# Reading an antibody interface with Pcc1, one mutation at a time

Pcc1 is a small subunit of the KEOPS complex, which helps modify transfer RNA. Our target is the version from the archaeal family Sulfolobaceae. The site is mostly helical, combining a stretch near the start of the chain with the C-terminal helix and its tail.

Target sequence: MNITVEITYDTNYAKEISNSINVDNIDIPKGMNIDISHKENKIIIKISMEITEPRNVLTLRNTVDEILQHISTIEKTLTKLSP

The binder is an antibody Fv, a pair of heavy and light variable domains.

Starting design: VH: QVQLQQSGPRLVRPSQTLSLTCAISGDSVSNSDEAWSWIRQSPSRGLEWLGRTYYKSRWRNDYAVSVKSRITVNPDTSRNQFTLQLNSVTPEDTALYYCARIVGGPSTFLIDYWGQGTLVTVSS VL: QSALTQPASVSGSPGQSITISCTGTSSDVFARDAVTWYQQHPDKAPKVLLGYVDKFATGVSSRFSGSKSGNTASLTISGLQAEDQADYHCSSAAGTRSGVFGGGTKLTVL

Predicted structure:
Amino acid sequence: MNITVEITYDTNYAKEISNSINVDNIDIPKGMNIDISHKENKIIIKISMEITEPRNVLTLRNTVDEILQHISTIEKTLTKLSP
Amino acid sequence: QVQLQQSGPRLVRPSQTLSLTCAISGDSVSNSDEAWSWIRQSPSRGLEWLGRTYYKSRWRNDYAVSVKSRITVNPDTSRNQFTLQLNSVTPEDTALYYCARIVGGPSTFLIDYWGQGTLVTVSS
Amino acid sequence: QSALTQPASVSGSPGQSITISCTGTSSDVFARDAVTWYQQHPDKAPKVLLGYVDKFATGVSSRFSGSKSGNTASLTISGLQAEDQADYHCSSAAGTRSGVFGGGTKLTVL
């Protein structure tokens, strides 16, 4: 069974954040695919995972939470800097 | 204003443990938006990140591969400090040691505040 | 091994512009825009100038600018002044939970 989650995050720093957290800052669990991109002022996060046991759903939720926390952290850092 | 004040011995003998302390004012060591780091500088290796501690749901550590077997970085929330322990030192560990704050925690690697530096010499 | 290479030294005359390069030796280092530049005067700790390639830290002069193309980040100092004589370091996040510095560049103002 395969579950896909798509999240959009509104931010004025969509390009900067999506370019800063791409793929290698996240410990990606086995059987998971993560795609982080941007369009205008939105970060688009697509996470898919094959579910073979119930704890895989918890793993998916924890990964989503970690990604959102990284996004929020980078956004806060960028607000302290000047273009 | 965030300030980082370092303390610890300046001379350590080979095979002993190097221990340094960094006192924080103007921020909390448990602030989950930040990470608390040790960096050293030597003529032969330049700036070298050693490791960090930070709070995300629990206390966590990341250590550079080069020192991972010998390093410990610990918070002290009651004194608002964090420490470096580097075991089994050799003369190659002689360097100027800095504590530092990484803004935005482990994923950014942007250092906005540095301690004053402590020159540690490892010699017989 | 360090994944960031900088020239050991650069020089320029007052009023000129100079550029310091920072080149990644691994795609892991510069797949992201997490590039930071620091200025370090003698006997002082480094001070952040720019983060995320080209964003200014508080109080940093607009004479400093940053750019990145492919595996190379660049710091440019325009209108060179005597107080710009210092060591300059680049850094980047590396791998999943690590960071790396370049070897540093000594800028001499002639």

Binder residues carry H: or L: for the heavy or light chain, while unprefixed residues, such as H70 or L81, belong to the target. Numbering runs sequentially along each chain and follows no antibody scheme. All structures here are computed, so every effect on binding is a prediction rather than a measurement.

Each variant is compared with the parent, meaning the best design so far.

## 1. L:F56M

L:F56 in CDR-L2 lies against P83 in the target's tail and shares a backbone hydrogen bond with S82. This variant replaces its ring with methionine's flexible chain.

Computed binding goes down, and the parent stays. The variant cannot be placed reliably on the target, so its contacts are unknown. One possibility is that methionine lacks the flat face that lets an aromatic ring sit well against proline.

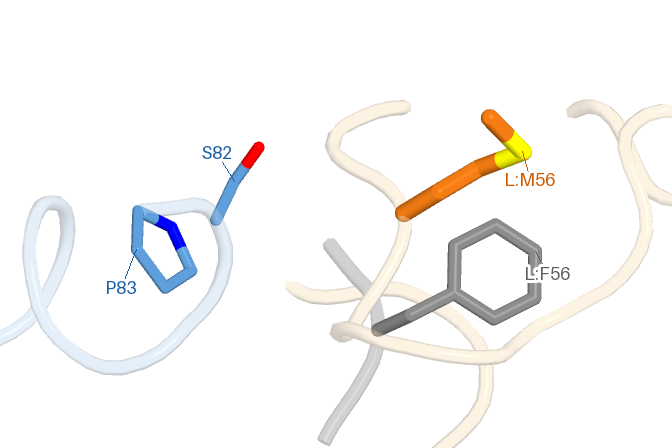
L:F56M beside S82 and P83, with the old side chain in gray, the new one in orange and target residues in blue. Throughout, dashed lines are the polar contacts of just the one model drawn; some don't hold up in repeat predictions, and the text doesn't count them.

## 2. H:L110Q

In CDR-H3, H:L110 makes a nonpolar contact with L81. Glutamine brings a polar amide to that spot.

The mutation is predicted to be tolerated, but with no advantage it is not kept. H:Q110 only grazes T77 and L81. Meanwhile L:Y52 picks up contact with L81 and L:R97 gains a backbone hydrogen bond to N25, which may offset the lost packing.

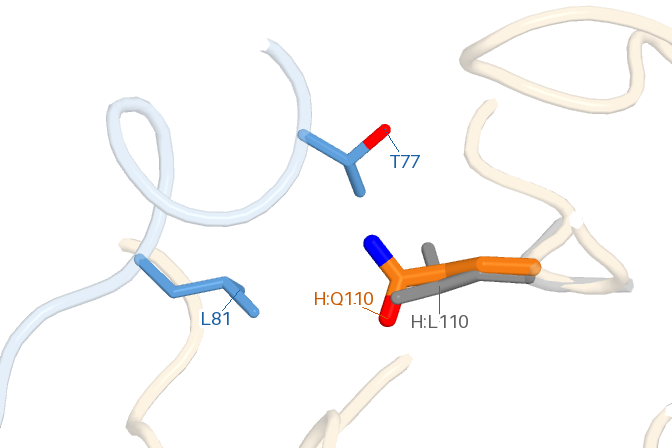
H:L110Q with target residues T77 and L81.

## 3. L:F56D

Here L:F56, with its ring on P83 and its backbone bonded to S82, becomes a short, negatively charged aspartate.

This is predicted to impair binding, and phenylalanine stays. No trustworthy pose emerges to explain the result, though on general grounds a carboxylate is a poor partner for proline's nonpolar ring.

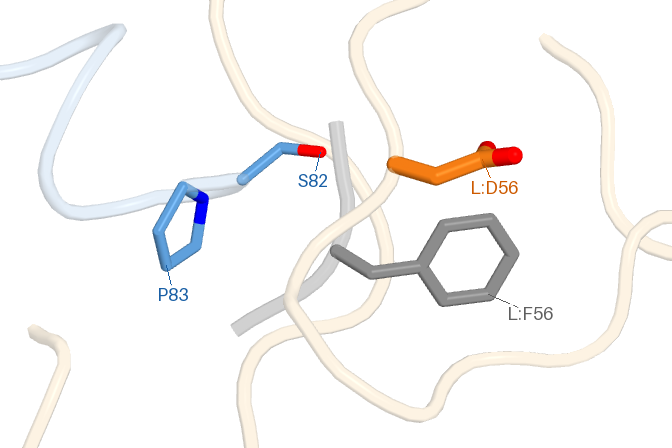
L:F56D with target residues S82 and P83.

## 4. L:T58A

L:T58, also in CDR-L2, just brushes K80. Alanine removes its hydroxyl and a methyl group.

Computed binding holds about level, leaving the parent unchanged. L:A58 has no consistent contact with the target, which suggests that the threonine side chain contributes little in this parent.

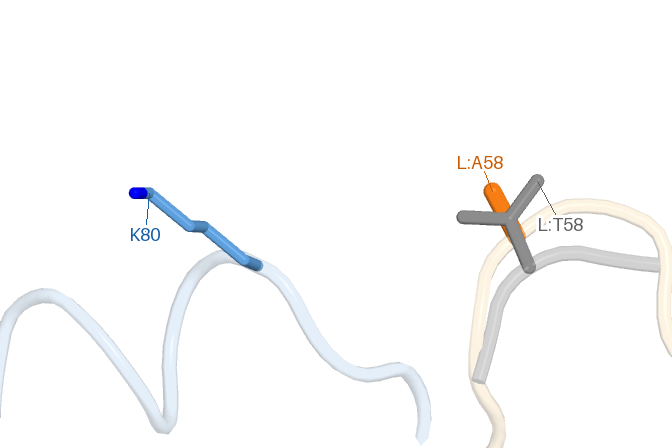
L:T58A near target residue K80.

## 5. L:F56T

Threonine, small, polar and branched close to the backbone, now takes the place of L:F56 beside S82 and P83.

The variant is inferior by the score and is set aside. Its placement is again too uncertain to read. Any of these substitutes could in principle make the backbone bond to S82, so the missing ring is the likelier problem.

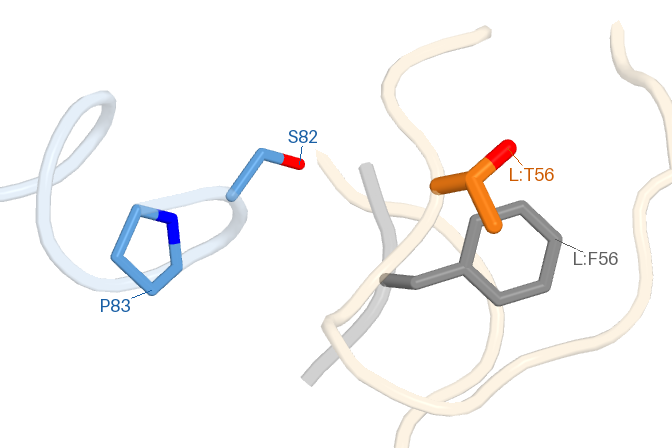
L:F56T alongside S82 and P83 of the target.

## 6. H:G105A

H:G105 sits in CDR-H3, in only faint contact with T73. Alanine adds a single methyl group.

The change is predicted to be advantageous, and this variant becomes the parent. The contacts do not explain why: H:A105 still only skims T73, and H:K56 loses its packing against Q69. Alanine allows fewer backbone conformations than glycine, so it may help hold the loop in a useful shape.

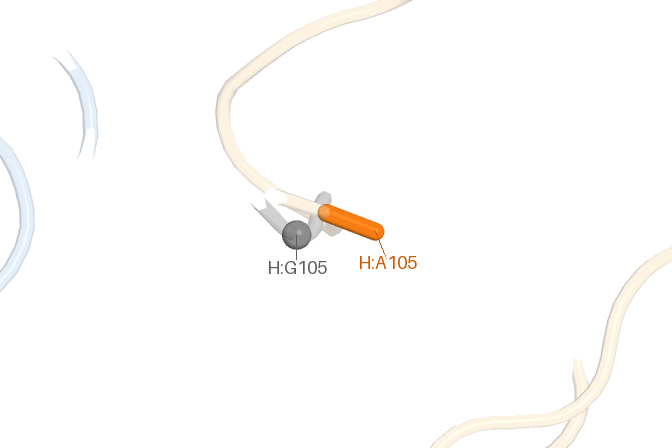
H:G105A, with no target residue near enough to be drawn.

## 7. L:G95R

L:G95 in CDR-L3 lies just within reach of N25. Arginine puts a long, positively charged side chain where there was none.

The mutation is predicted to be harmless but no real help, and it is not carried forward. L:R95 forms a salt bridge with D24, and L:R32 gains contact with I21. The new charge pair may only repay the cost of shedding water and immobilizing a flexible side chain.

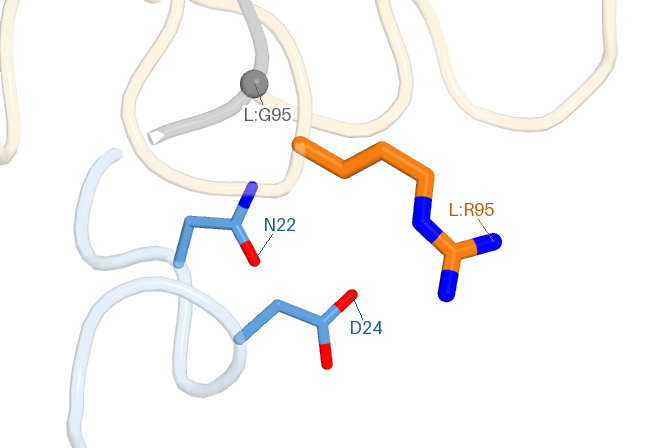
L:G95R with target residues N22 and D24.

## 8. H:T108L

In the current parent, H:T108 of CDR-H3 rests against T77 on the C-terminal helix. Leucine is larger and has no hydroxyl.

Computed binding goes up, so the new parent carries both H:G105A and H:T108L. The leucine reaches I74 as well as T77, and better coverage of this largely nonpolar patch is the likely benefit.

Light-chain contacts shift too, and may contribute. L:R32 and L:Y52 gain hydrogen bonds to N19, while L:D33 loses its backbone bond and packing there. L:Y52 also trades contact with S20 for E16.

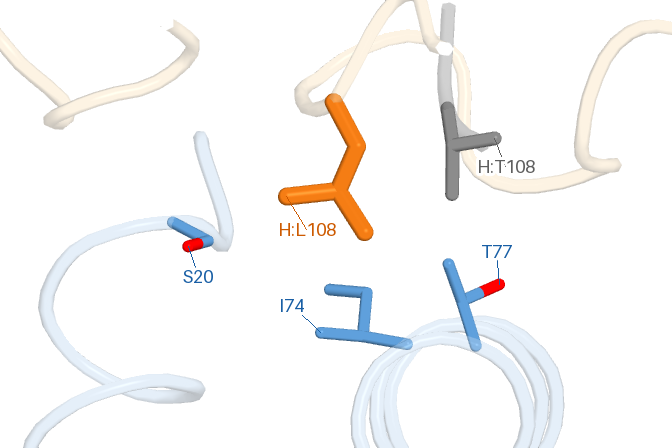
H:T108L among target residues S20, I74 and T77.

## 9. L:F56L

L:F56 now lies against both S82 and P83, with its backbone bond to S82 intact. Leucine keeps the position hydrophobic without being aromatic.

The swap is predicted to be harmful and is dropped. L:L56 retains the backbone bond but loses the packing on both tail residues. Elsewhere, L:T58 gains a hydrogen bond to the K80 backbone and L:T96 loses contact with N25. Hydrophobicity alone seems insufficient here, and the ring's size and flatness probably matter.

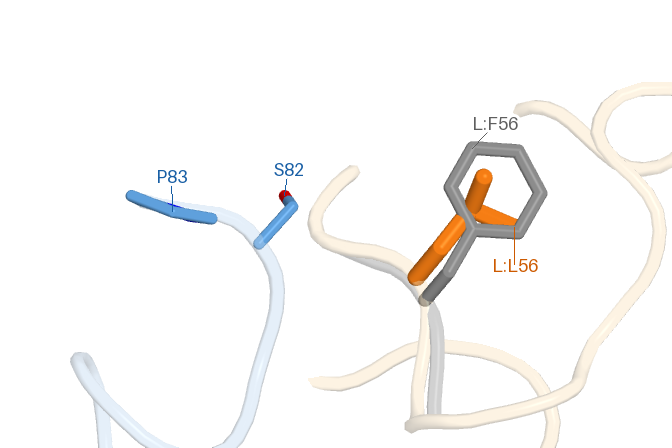
L:F56L next to target residues S82 and P83.

## 10. H:L108S

H:L108 spans I74 and T77. This variant exchanges it for a small, polar serine.

Computed binding falls, so leucine remains. H:S108 makes no steady target contact, and H:D33 loses its packing on K76. Several light-chain contacts around N19 and S20 revert to their earlier pattern. Together with the threonine comparison, this suggests that the position needs enough nonpolar bulk to cover the helix surface.

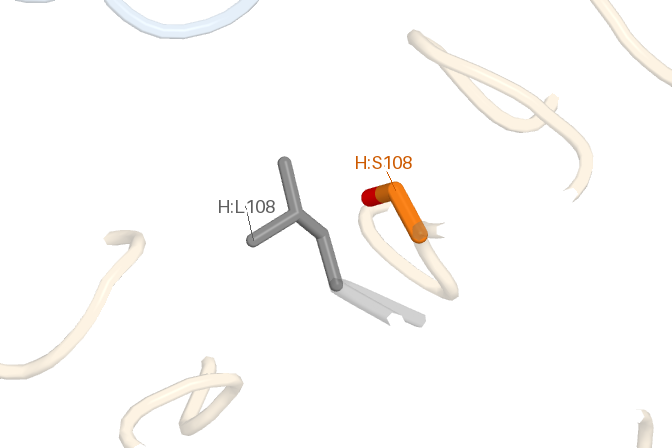
H:L108S, with the old binder laid onto the new pose and no target residue close enough to be drawn.

## 11. H:G104L

H:G104 in CDR-H3 makes only glancing contact with T73. Leucine introduces a bulky hydrophobic side chain.

This is predicted to be severely damaging, and the parent stands. There is no dependable pose to inspect. Leucine may not fit between loop and helix, or the loop may need a backbone shape that glycine adopts more easily. Either way, a residue with little contact is not necessarily free to change.

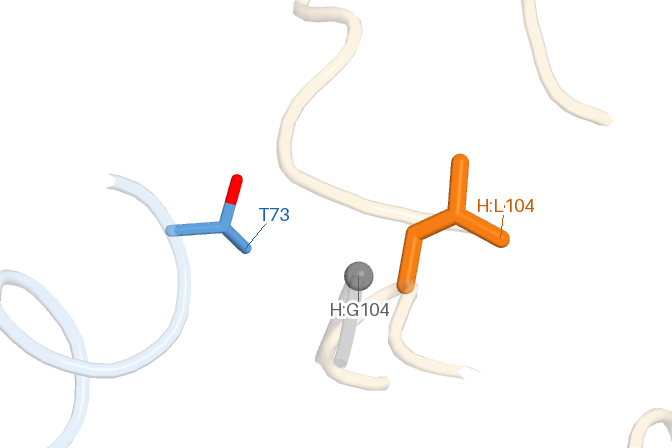
H:G104L near target residue T73.

## 12. L:R32N

L:R32 in CDR-L1 lies along N19, S20 and N22 and makes a backbone hydrogen bond to N19. Asparagine is shorter and uncharged.

By the score, the variant is inferior, and arginine is retained. L:N32 hardly reaches N19 and S20, and L:Y52 loses its hydrogen bond to N19. Arginine's value probably lies in its length, since its contacts here involve no salt bridge.

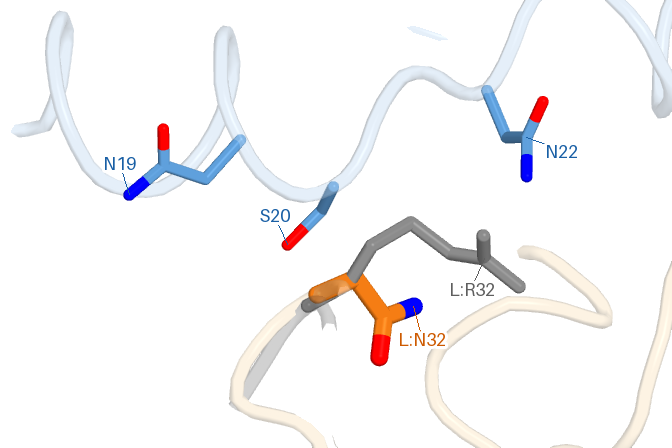
L:R32N with target residues N19, S20 and N22.

## 13. H:L108F

The leucine at H:108, which covers I74 and T77, becomes a larger, aromatic phenylalanine.

The mutation is predicted to be tolerated without a gain, so the parent keeps leucine. H:F108 touches S20 and L78 in addition to I74 and T77. H:R58 and H:R60 form salt bridges with D27 and H:K56 regains Q69, while L:T96 loses N25. Leucine may already capture most of what this patch offers, and more contacts need not mean stronger predicted binding.

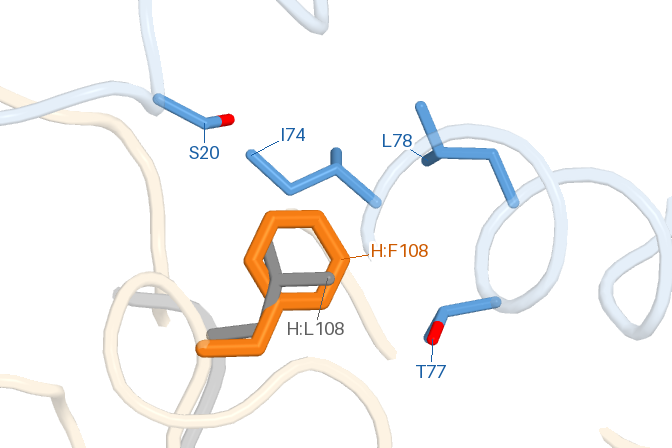
H:L108F among target residues S20, I74, T77 and L78.

## 14. H:V103A

H:V103 in CDR-H3 sits against T77. Alanine trims away its two methyl branches.

The trim is predicted to improve binding, and it joins the parent. H:A103 still contacts T77. In CDR-H2, H:K56 now meets H70, and H:R58 and H:R60 pair with D27, while L:T96 in the light chain loses N25.

A smaller side chain may let the heavy chain settle more comfortably against the helix. The D27 bridges also appear with H:L108F, which brings no gain, so they may not be the whole explanation.

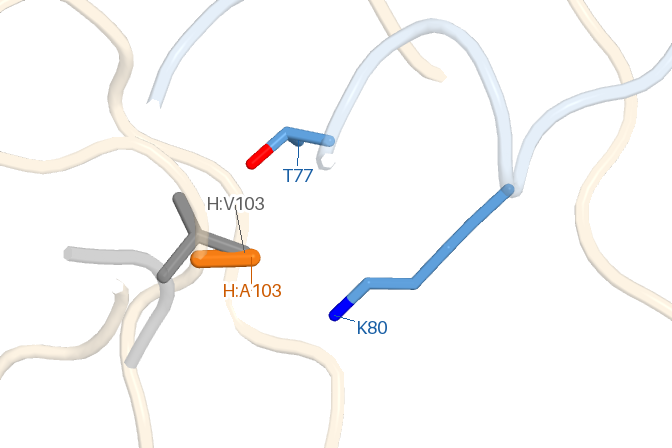
H:V103A with target residues T77 and K80.

## 15. H:S32V

H:S32 in CDR-H1 lightly touches T73. Valine makes the position branched and nonpolar.

Computed binding is essentially unchanged, and serine stays. H:V32 only skirts Q69 and T73, although H:D33 gains packing on T73 and H:S57 a backbone hydrogen bond to Q69. The valine probably buries too little surface to matter.

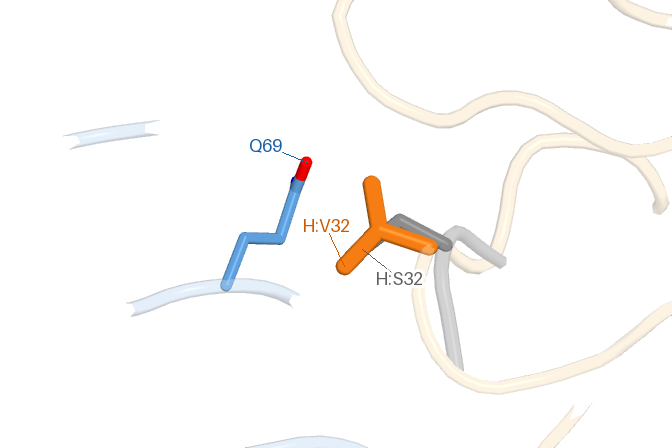
H:S32V near target residue Q69.

## 16. L:D33T

L:D33 in CDR-L1 forms a hydrogen bond with N19. Threonine removes the charge but offers a hydroxyl.

The change is predicted to be neutral and is not adopted. L:T33 scarcely meets N19, and neighboring L:R32 loses its contacts with N19 and S20. New hydrogen bonds, from L:Y52 to the E16 backbone and from the L:R97 backbone to N25, may compensate.

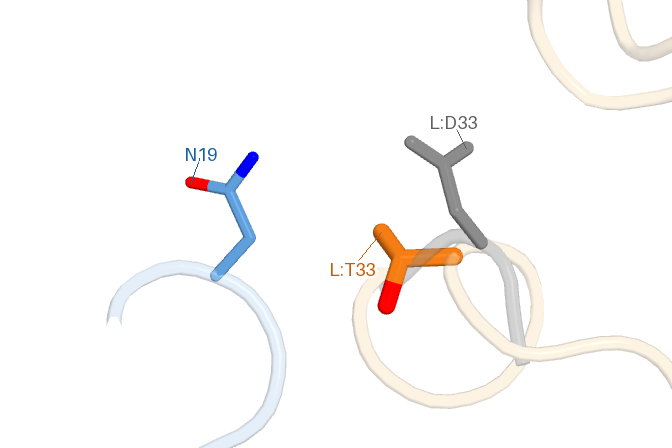
L:D33T beside target residue N19.

## What the predictions favor

The best design carries H:V103A, H:G105A and H:T108L, all in CDR-H3. It is far superior to the start by the score, and its interface is modeled with moderate confidence.

Final design: VH: QVQLQQSGPRLVRPSQTLSLTCAISGDSVSNSDEAWSWIRQSPSRGLEWLGRTYYKSRWRNDYAVSVKSRITVNPDTSRNQFTLQLNSVTPEDTALYYCARIAGAPSLFLIDYWGQGTLVTVSS VL: QSALTQPASVSGSPGQSITISCTGTSSDVFARDAVTWYQQHPDKAPKVLLGYVDKFATGVSSRFSGSKSGNTASLTISGLQAEDQADYHCSSAAGTRSGVFGGGTKLTVL

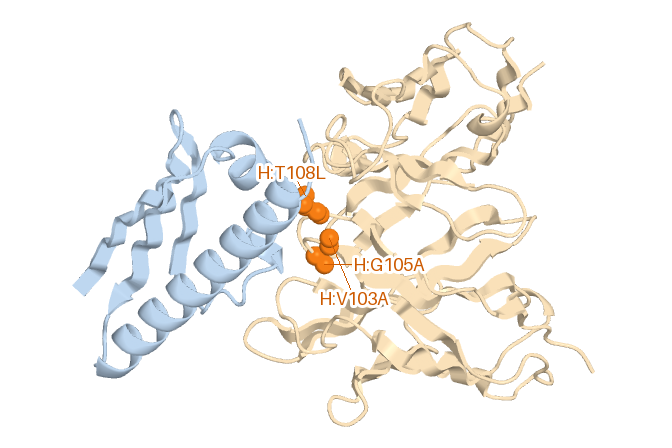
The whole final complex, with the target in pale blue, the binder in pale orange and side chains that differ from the start as orange spheres.

Along the target's C-terminal helix, the predictions favor small residues in CDR-H3: alanine at H:103, glycine at H:104 and alanine at H:105. They also favor a substantial hydrophobic side chain at H:108 to cover I74 and T77, where leucine and phenylalanine do about equally well. On the light chain, they prefer phenylalanine at L:56 against S82 and P83, and a long arginine at L:32 along N19 and S20.

Complementary charges surround these contacts in the model. H:D33 pairs with K76, H:E34 with K80, H:R58 and H:R60 with D27, and L:K55 with E16, while L:Y52 rests on E16 and L78. No variant tests these binder positions directly.

The changes to avoid, by these predictions, are removing the ring at L:56, putting a small polar residue at H:108, shortening L:32 to asparagine and, above all, placing a bulky residue such as leucine at H:104.